Student: The site on peptide-methionine (S)-S-oxide reductase mixes aromatic side chains with acidic and basic ones. How can a 74-residue minibinder cover the greasy parts while accommodating the charges?

The target is: MNILNKATLGGGCFWCIEAVYRRIQGVSEVYSGYSGGALKSTANYKDVCKGNTGHAEVVQVLFDQNKVDYKDLLYIFFASHDPTTLNRQGNDEGEQYRSIIFYHSEQQKAIVNEVIKELQKEYKNPIVTQVVEFKEFYKAEDYHQGYYDINPNEGYCRAVISPKIKKIIQKYQTQLKPEYQ

The starting binder is: SLENLSPGARARALGLPDPFREGFLAFMATVEDEEAEYRRAVAELGLEPSPDLPLLATAKEAREWLQRRLERQQ

Backbone model:
């Protein structure tokens, strides 16, 4: 059995961060979902969008550490969103859009803390990313999965997601899967 | 032995420039707020909203539009 490592990361609307990670060589799967709330029964779009469930929009990334490791994914994470705004990502206000990392091991926690300490000097404001022990991931509704790649021409995808993807592609060109180069 | 390390991990072990860190730094050199990026993208693309492809500033608006579309298909 090939054992893949997992990372669970929230940085705004999961359509965008999902699209980023699906492009990275060594990433085998990316699932959009919810984590951080107390209840499985509220881990759905209708409840989470109210901004009061404790759930964040996250992606769960399955990766081969021999091709891309956890620290590599964290540099991409911080390049893909603003980690300095509490309970908000750009125009998307609410706890569900907060910057958050759910660590799967003490080793991951240590790496997260190291990266945050290293990168803080690159930001004018404090990094407010929550660093929390992973407990559960609830996969979002099927229509959310792969949304950007299925619907690249829809307004939000064209106006908000595509500019972010374009910047990531330019900065990480040699680390993309061959089909995205 | 370095053969089982990712490119980033290998660069770090060898004290070489880390491509993932370099990508982050290159991104940070271009950072502006998302509202400014959104407004520029709309202007550069010459996009105008339409009933079938509305321009949506927020994820919530985009998902509300999506939900209405899915309901019409039923």
């Amino acid at each position: 059995m090939n054992i893949l490592n997992k990372a669970t990361l929230g940085g705004g609307c999961f359509w965008c961060i999902e699209a980023v990670y699906r492009r990275i060589q060594g990433v085998s799967e990316v699932y959009s979902g919810y984590s951080g709330g107390a209840l499985k029964s509220t881990a759905n779009y209708k409840d989470v969008c109210k901004g009061n469930t404790g759930h964040a929009e996250v992606v769960q990334v399955l990766f081969d550490q021999n091709k891309v490791d956890y620290k590599d994914l964290l540099y991409i994470f911080f390049a893909s969103h603003d980690p300095t705004t509490l309970n908000r990502q750009g125009n998307d206000e609410g706890e569900q859009y907060r910057s958050i990392i759910f660590y799967h091991s003490e080793q991951q926690k240590a790496i997260v803390n190291e990266v945050i300490k290293e990168l803080q000097k690159e930001y004018k404001n404090p990094i407010v990313t929550q660093v929390v022990e992973f407990k559960e991931f609830y996969k979002a509704e099927d229509y959310h999965q792969g949304y950007y790649d299925i619907n690249p021409n829809e307004g939000y995808c064209r106006a908000v997601i595509s500019p972010k993807i374009k910047k990531i592609i330019q900065k990480y060109q040699t680390q993309l899967k061959p089909e995205y180069q | 032995s370095l053969e089982n390390l990712s490119p980033g991990a290998r660069a770090r072990a060898l004290g070489l420039p880390d491509p993932f860190r370099e990508g982050f730094l290159a991104f940070m050199a271009t950072v502006e707020d998302e509202e400014a990026e959104y407004r520029r993208a709309v202007a550069e693309l010459g996009l105008e909203p339409s009933p079938d492809l509305p321009l949506l500033a927020t994820a919530k608006e985009a998902r509300e539009w999506l939900q209405r579309r899915l309901e019409r298909q039923q």

Tutor: That takes matching shape and polarity together. The structures here are models, so every effect on binding is a prediction. Each step mutates the incumbent, the best binder so far.

Student: Step one is p.Ala9Val/p.Gly23Ala/p.Ala41Lys. Ala9 grazes target Asp69 and Asp72, Gly23 grazes target Lys171 and Tyr172, and Ala41 grazes target Ala159 and Pro163. What happens?

Tutor: The modelled interface deteriorates sharply, and no reliable pose emerges. All three side chains grow, so crowding is plausible, but the culprit is unknown. The starting binder remains the incumbent.

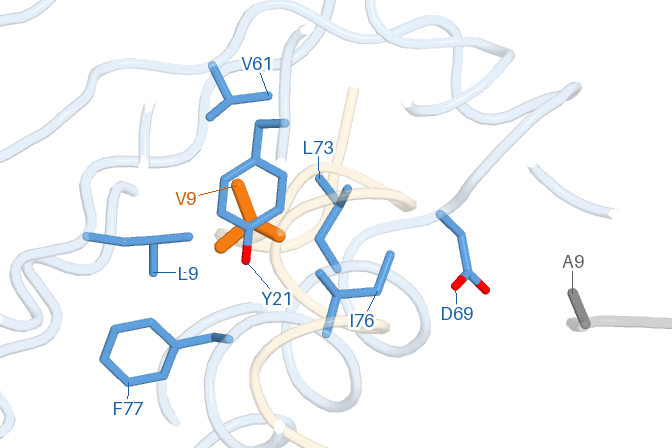
Binder p.Ala9Val overlaid on the earlier pose, with the old side chain gray, the new one orange and target residues, including Asp69, Leu73 and Ile76, blue. In every panel, a dashed line is a polar contact in that particular model; the text goes by what most predictions agree on, which may be fewer bonds.

Student: Next is p.Phe24Tyr/p.Phe27Met, in the binder's second helix. Phe24 nestles among target Tyr75, Phe78, Ala79, Leu119, Glu122 and Tyr123, while Phe27 touches target Ala79 and Lys167.

Tutor: The modelled interface improves, and both mutations carry forward. Tyr24 keeps that packing and adds a hydrogen bond to target Tyr123, while flexible Met27 also reaches target Ile168 and Lys171. Either could contribute.

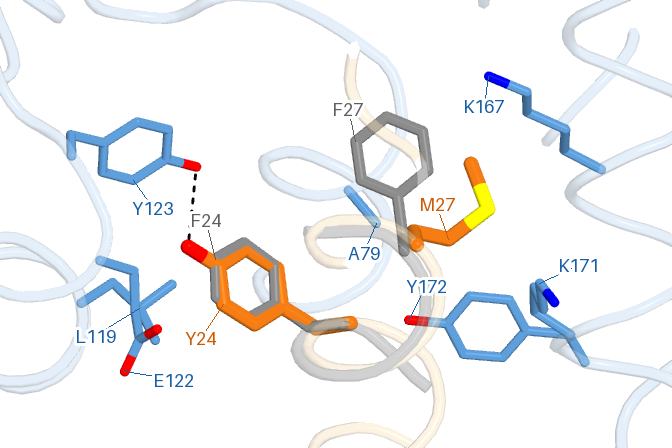
Binder p.Phe24Tyr/p.Phe27Met with target Ala79, Leu119, Tyr123, Lys167 and Lys171.

Student: What about p.Arg21Lys/p.Leu47His? Arg21 rests on target Tyr75 and forms a salt bridge with target Glu118, and loop residue Leu47 leans on target Arg158.

Tutor: The score is essentially level, so the incumbent stays. Lys21 preserves the bridge, suggesting either positive side chain serves. His47 only brushes target Arg158, and other contacts come and go.

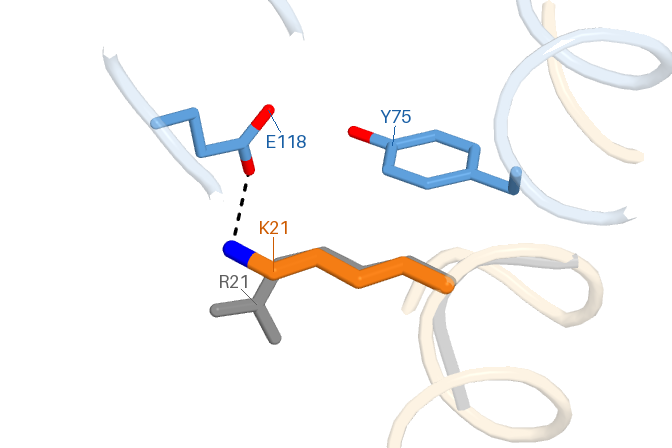
Binder p.Arg21Lys with target Tyr75 and Glu118.

Student: In p.Leu45Tyr/p.Leu47Phe, both original leucines lie against target Arg158. How do rings fare?

Tutor: The modelled interface holds steady, and neither is kept. Both rings contact that arginine, and binder Tyr45 adds a hydrogen bond through its backbone. Aromatics can pair well with arginine, but apparently offer nothing over leucine here.

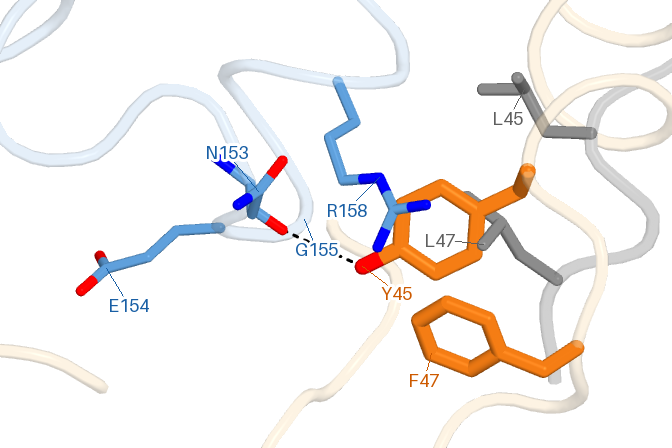
Binder p.Leu45Tyr/p.Leu47Phe with target Glu154, Gly155 and Arg158.

Student: Then comes p.Met27Ala/p.Arg63His. Met27 touches target Ala79, Lys167, Ile168 and Lys171. Arg63, in the fourth helix, contacts target Phe14, Trp15, Tyr45 and His144 and pairs with target Glu57.

Tutor: There is no appreciable change by the score, and the incumbent stands. Ala27 makes only glancing contact, while His63 retains target Trp15, Tyr45 and His144 without the salt bridge. Neither long side chain seems essential.

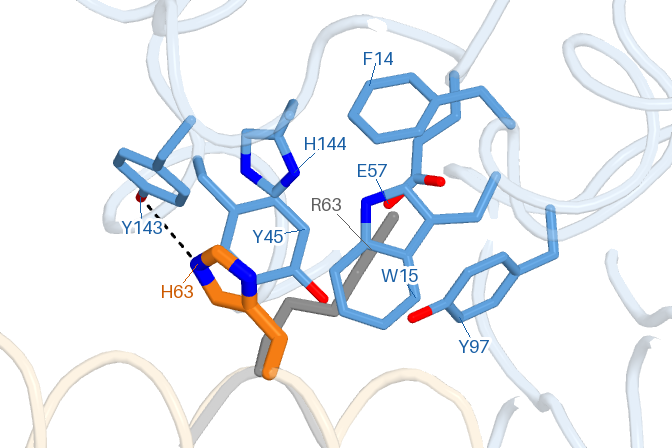
Binder p.Arg63His with target Phe14, Trp15, Tyr45, Glu57 and His144.

Student: And p.Gly23Ser/p.Leu25Val/p.Arg69Tyr? Gly23 skims target Lys171 and Tyr172, Leu25 touches target Glu122, and Arg69 has no stable partner in this incumbent.

Tutor: This variant is inferior by the score and is dropped. Ser23 hydrogen-bonds to target Gln175 and the Lys171 backbone, but Val25 and Tyr69 make no lasting contact. Binder Phe20 loses its backbone hydrogen bond to target Tyr172, and Tyr24 leaves target Tyr75. The new bonds may come at the cost of the helix's fit.

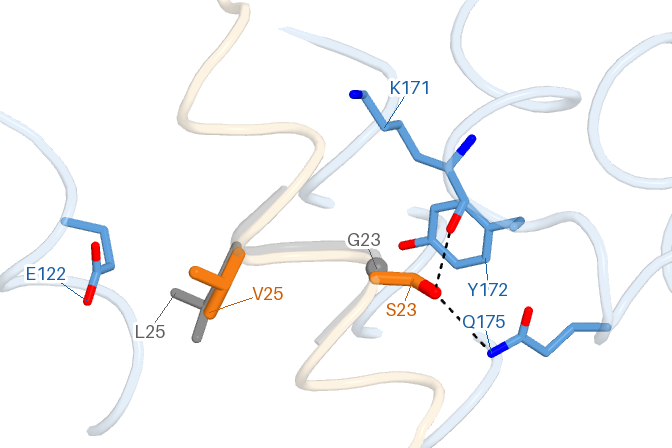
Binder p.Gly23Ser/p.Leu25Val with target Glu122, Lys171, Tyr172 and Gln175.

Student: Consider p.Ala62Leu/p.Leu66Tyr/p.Gln67Tyr, all in the fourth helix. Ala62 sits against target Trp15 and Tyr156, Leu66 against target Trp15, Tyr143 and Tyr147, and Gln67 hydrogen-bonds to target Tyr143.

Tutor: The modelled interface deteriorates, so the incumbent remains. The pose moves, and none of the replacements holds on to the target. This aromatic patch probably lacks room for their combined bulk.

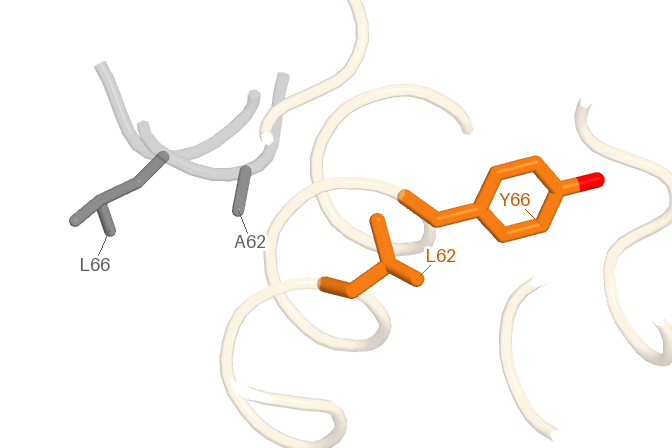
Binder p.Ala62Leu/p.Leu66Tyr, with the earlier binder overlaid on the new pose and no target residue within drawing range.

Student: How does p.Asp18Glu/p.Thr58Tyr do? Both are loop positions, with Asp18 near the similarly charged target Asp72 and Thr58 against target Asn91.

Tutor: It is far inferior by the score and is discarded. With no trustworthy pose, there are no contacts to interpret. Glutamate might bring the negative charges closer, or tyrosine might be too large.

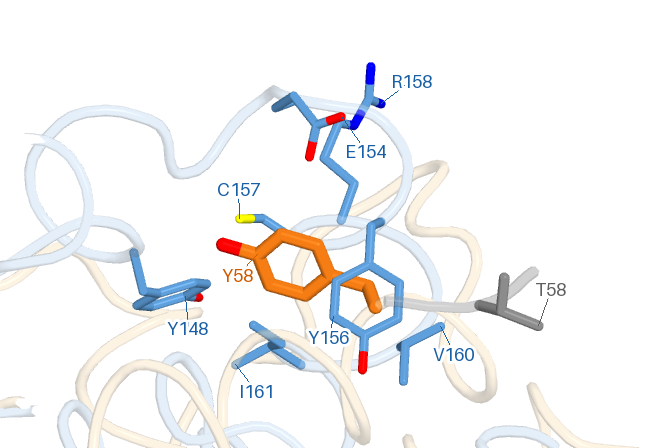
Binder p.Thr58Tyr overlaid on the earlier pose, with target Tyr148, Tyr156 and Val160.

Student: Now p.Tyr24Phe/p.Leu53Met. Tyr24 occupies its largely hydrophobic pocket and hydrogen-bonds to target Tyr123, while Leu53 touches target Asn153 and Glu154.

Tutor: The two designs score about alike, and the incumbent is retained. Phe24 loses that bond and the contact with target Tyr75 but keeps the remaining packing. Met53 hardly reaches its neighbours. At position 24, the ring likely matters more than the hydroxyl.

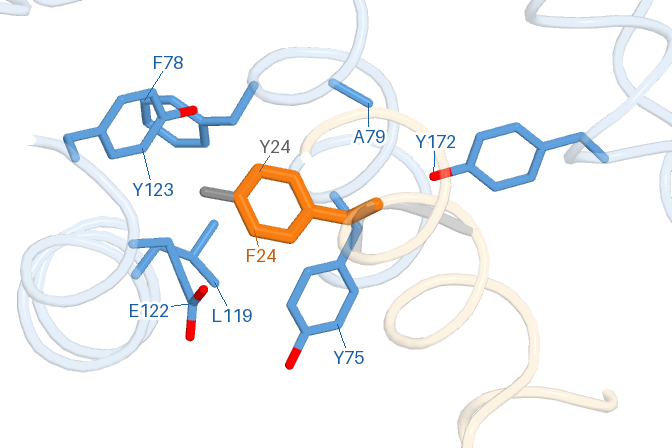
Binder p.Tyr24Phe with target Tyr75, Phe78, Leu119 and Tyr123.

Student: What of p.Leu5Arg/p.Arg12Gln/p.Phe20Met? Leu5 brushes target Asn66, and Arg12 bridges to target Asp69 and Asp72. Phe20 lies among target Val68, Asp72, Tyr75, Ile76, Tyr172 and Gln175.

Tutor: The modelled interface deteriorates severely, leaving no dependable pose, and the incumbent stays. Glutamine lacks the charge for those bridges, and methionine lacks a broad, rigid face. Both are plausible causes, though no mutation is isolated.

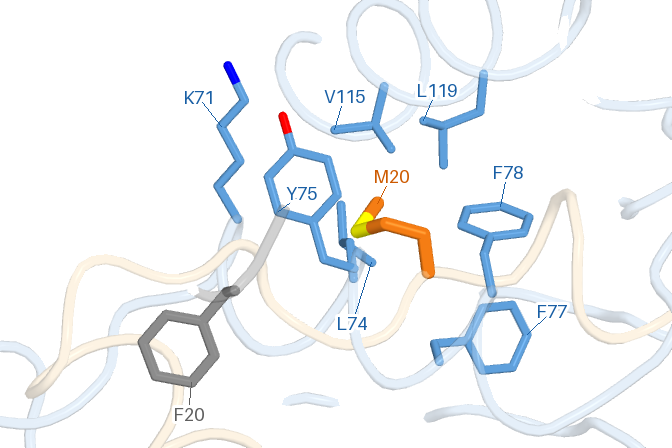
Binder p.Phe20Met overlaid on the earlier pose, with target Leu74, Tyr75 and Phe78.

Student: Take p.Ser6Arg/p.Leu25Phe/p.Glu32Gln. Ser6 hydrogen-bonds to target Asp72 and, backbone to backbone, to target Asn66. Leu25 touches target Glu122, and Glu32 grazes target Lys167.

Tutor: By the score it is inferior, and nothing is kept. Arg6 gains a salt bridge to target Asp69, but Ser6's bonds disappear and binder Arg12 loses its bridge to target Asp72. Phe25 still touches target Glu122, which Gln32 now skims. The two arginines may compete for one acidic patch.

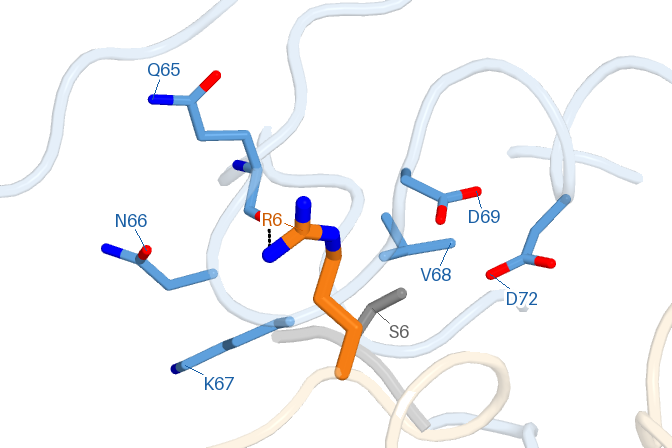
Binder p.Ser6Arg with target Gln65, Asn66, Asp69 and Asp72.

Student: And p.Tyr24Phe/p.Leu47Ser/p.Arg63His? Tyr24 bonds to target Tyr123, Leu47 rests on target Arg158, and Arg63 spans the target's Trp15 patch and Glu57.

Tutor: The modelled interface is about as good as before, so the incumbent continues. Phe24 keeps most of its packing, Ser47 lets go, and His63 hydrogen-bonds to target Tyr143. Binder Glu48 now pairs with target Arg158, perhaps compensating for the missing leucine.

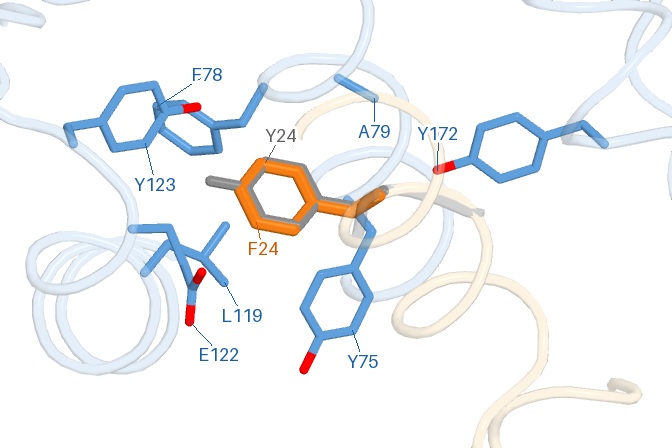
Binder p.Tyr24Phe with target Phe78, Ala79, Glu122 and Tyr123.

Student: Next is p.Met28Arg/p.Leu56Pro/p.Arg63His. Met28 lies on target Glu122 and Tyr123, Leu56 skims target Gly155, Tyr156 and Val160, and Arg63 has those same partners.

Tutor: This design is superior by the score and becomes the incumbent. Arg28 hydrogen-bonds to the backbone of target Glu122 while still touching Tyr123. Pro56 settles on target Gly155 and may stiffen its own loop. His63 contacts target Tyr45 and bonds to target Tyr143. Since His63 also appears in two neutral steps, the other mutations are likelier contributors, though that is unproven.

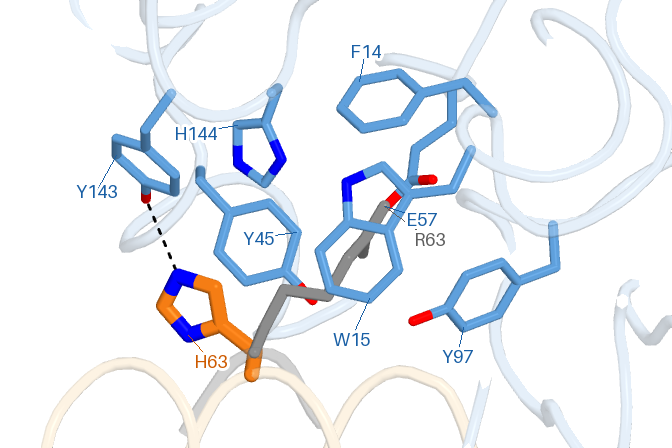
Binder p.Arg63His with target Trp15, Tyr45, Glu57 and Tyr143.

Student: What follows from p.Met27Ala/p.Leu55Val/p.Arg69Gln? Met27 still reaches target Ala79, Lys167, Ile168 and Lys171. Leu55 touches target Gly155, and Arg69 currently pairs with target Glu154.

Tutor: The modelled interface improves, and all three join the incumbent. Ala27 barely meets the target, Val55 stays on target Gly155, and Gln69 has no regular partner. Elsewhere, binder Glu34 gains a salt bridge to target Lys164, and Pro56 reaches target Tyr156. Smaller side chains may let their neighbours settle, but the contacts do not clearly explain the gain.

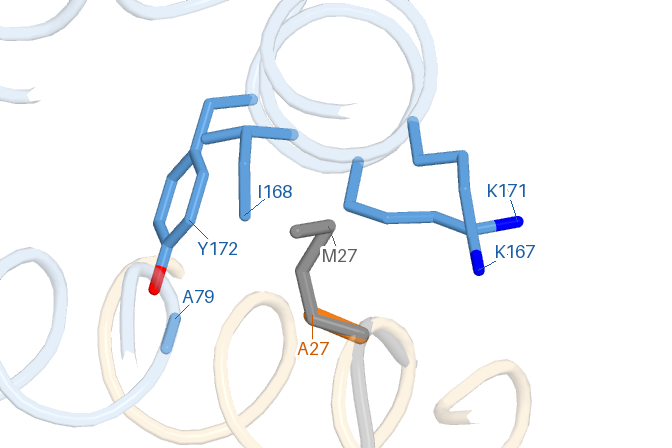
Binder p.Met27Ala with target Ala79, Lys167, Ile168 and Lys171.

Student: How about p.Tyr24Ser/p.Glu34Ile? Tyr24 fills its pocket, and Glu34, in the third helix, touches target Gly90 and pairs with target Lys164.

Tutor: It is greatly inferior by the score and is set aside. Ser24 bonds to the backbone of target Tyr75 but abandons most of the pocket. Ile34 touches target Lys164 without a salt bridge. Losing the ring probably costs much, since phenylalanine is tolerated, but the lost charge could also matter.

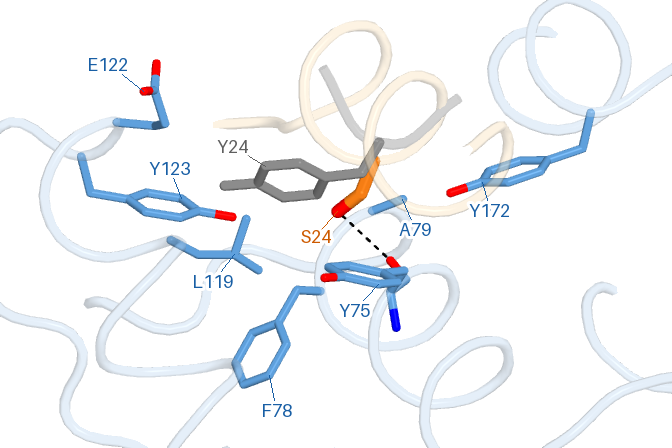
Binder p.Tyr24Ser with target Tyr75, Phe78, Leu119 and Tyr123.

Student: Then p.Arg28Leu/p.Glu35Val. Arg28 hydrogen-bonds to the backbone of target Glu122, and Glu35 hydrogen-bonds to target Asn91.

Tutor: The modelled interface deteriorates markedly, and the incumbent stays. Leu28 lies against target Glu122 and Tyr123, Val35 scarcely reaches target Asn91, and both hydrogen bonds vanish. Their loss may explain it, although nonpolar methionine serves at position 28 earlier, so arginine is not indispensable.

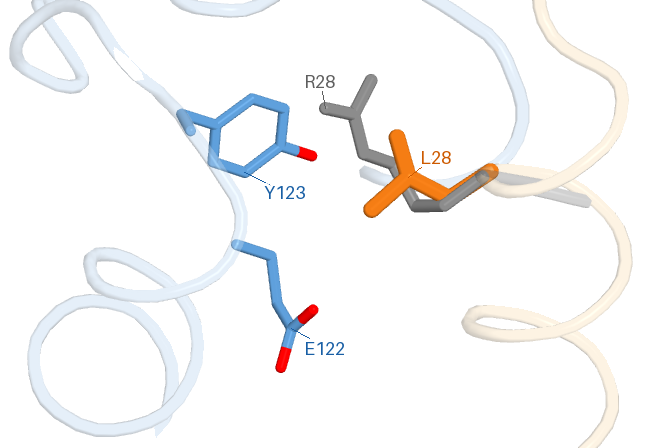
Binder p.Arg28Leu with target Glu122 and Tyr123.

Student: Which design is best overall?

Tutor: The one from step fourteen, carrying p.Phe24Tyr/p.Phe27Ala/p.Met28Arg/p.Leu55Val/p.Leu56Pro/p.Arg63His/p.Arg69Gln. It is far superior to the start by the score, with a confidently predicted interface.

Its sequence is: SLENLSPGARARALGLPDPFREGYLAARATVEDEEAEYRRAVAELGLEPSPDLPVPATAKEAHEWLQRQLERQQ

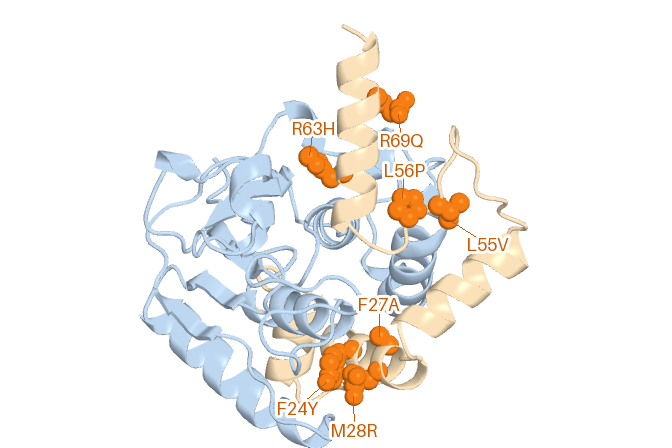
The whole final complex, with the target pale blue, the binder pale orange and side chains that differ from the start as orange spheres.

Student: So what does this target want from a binder?

Tutor: The predictions favor aromatic anchors at binder positions 20 and 24, beside target Ile76 and Tyr172 and target Phe78 and Leu119 respectively. Position 24 accepts tyrosine or phenylalanine. Around them, they favor matched polar groups: Ser6 and Arg12 at the target's Asp69 and Asp72 patch, a positive residue at 21 for target Glu118, Arg28 for the target's Glu122 backbone, and Glu34 and Glu35 for target Lys164 and Asn91. Binder Ala62 and Leu66 suit the aromatic surface around target Trp15, while positions 27, 47 and 63 tolerate variety.

Because every step combines mutations, these preferences are inferences. The models argue against removing the anchor rings, enlarging snugly placed residues, making those polar contacts greasy, and adding bonds that displace existing ones.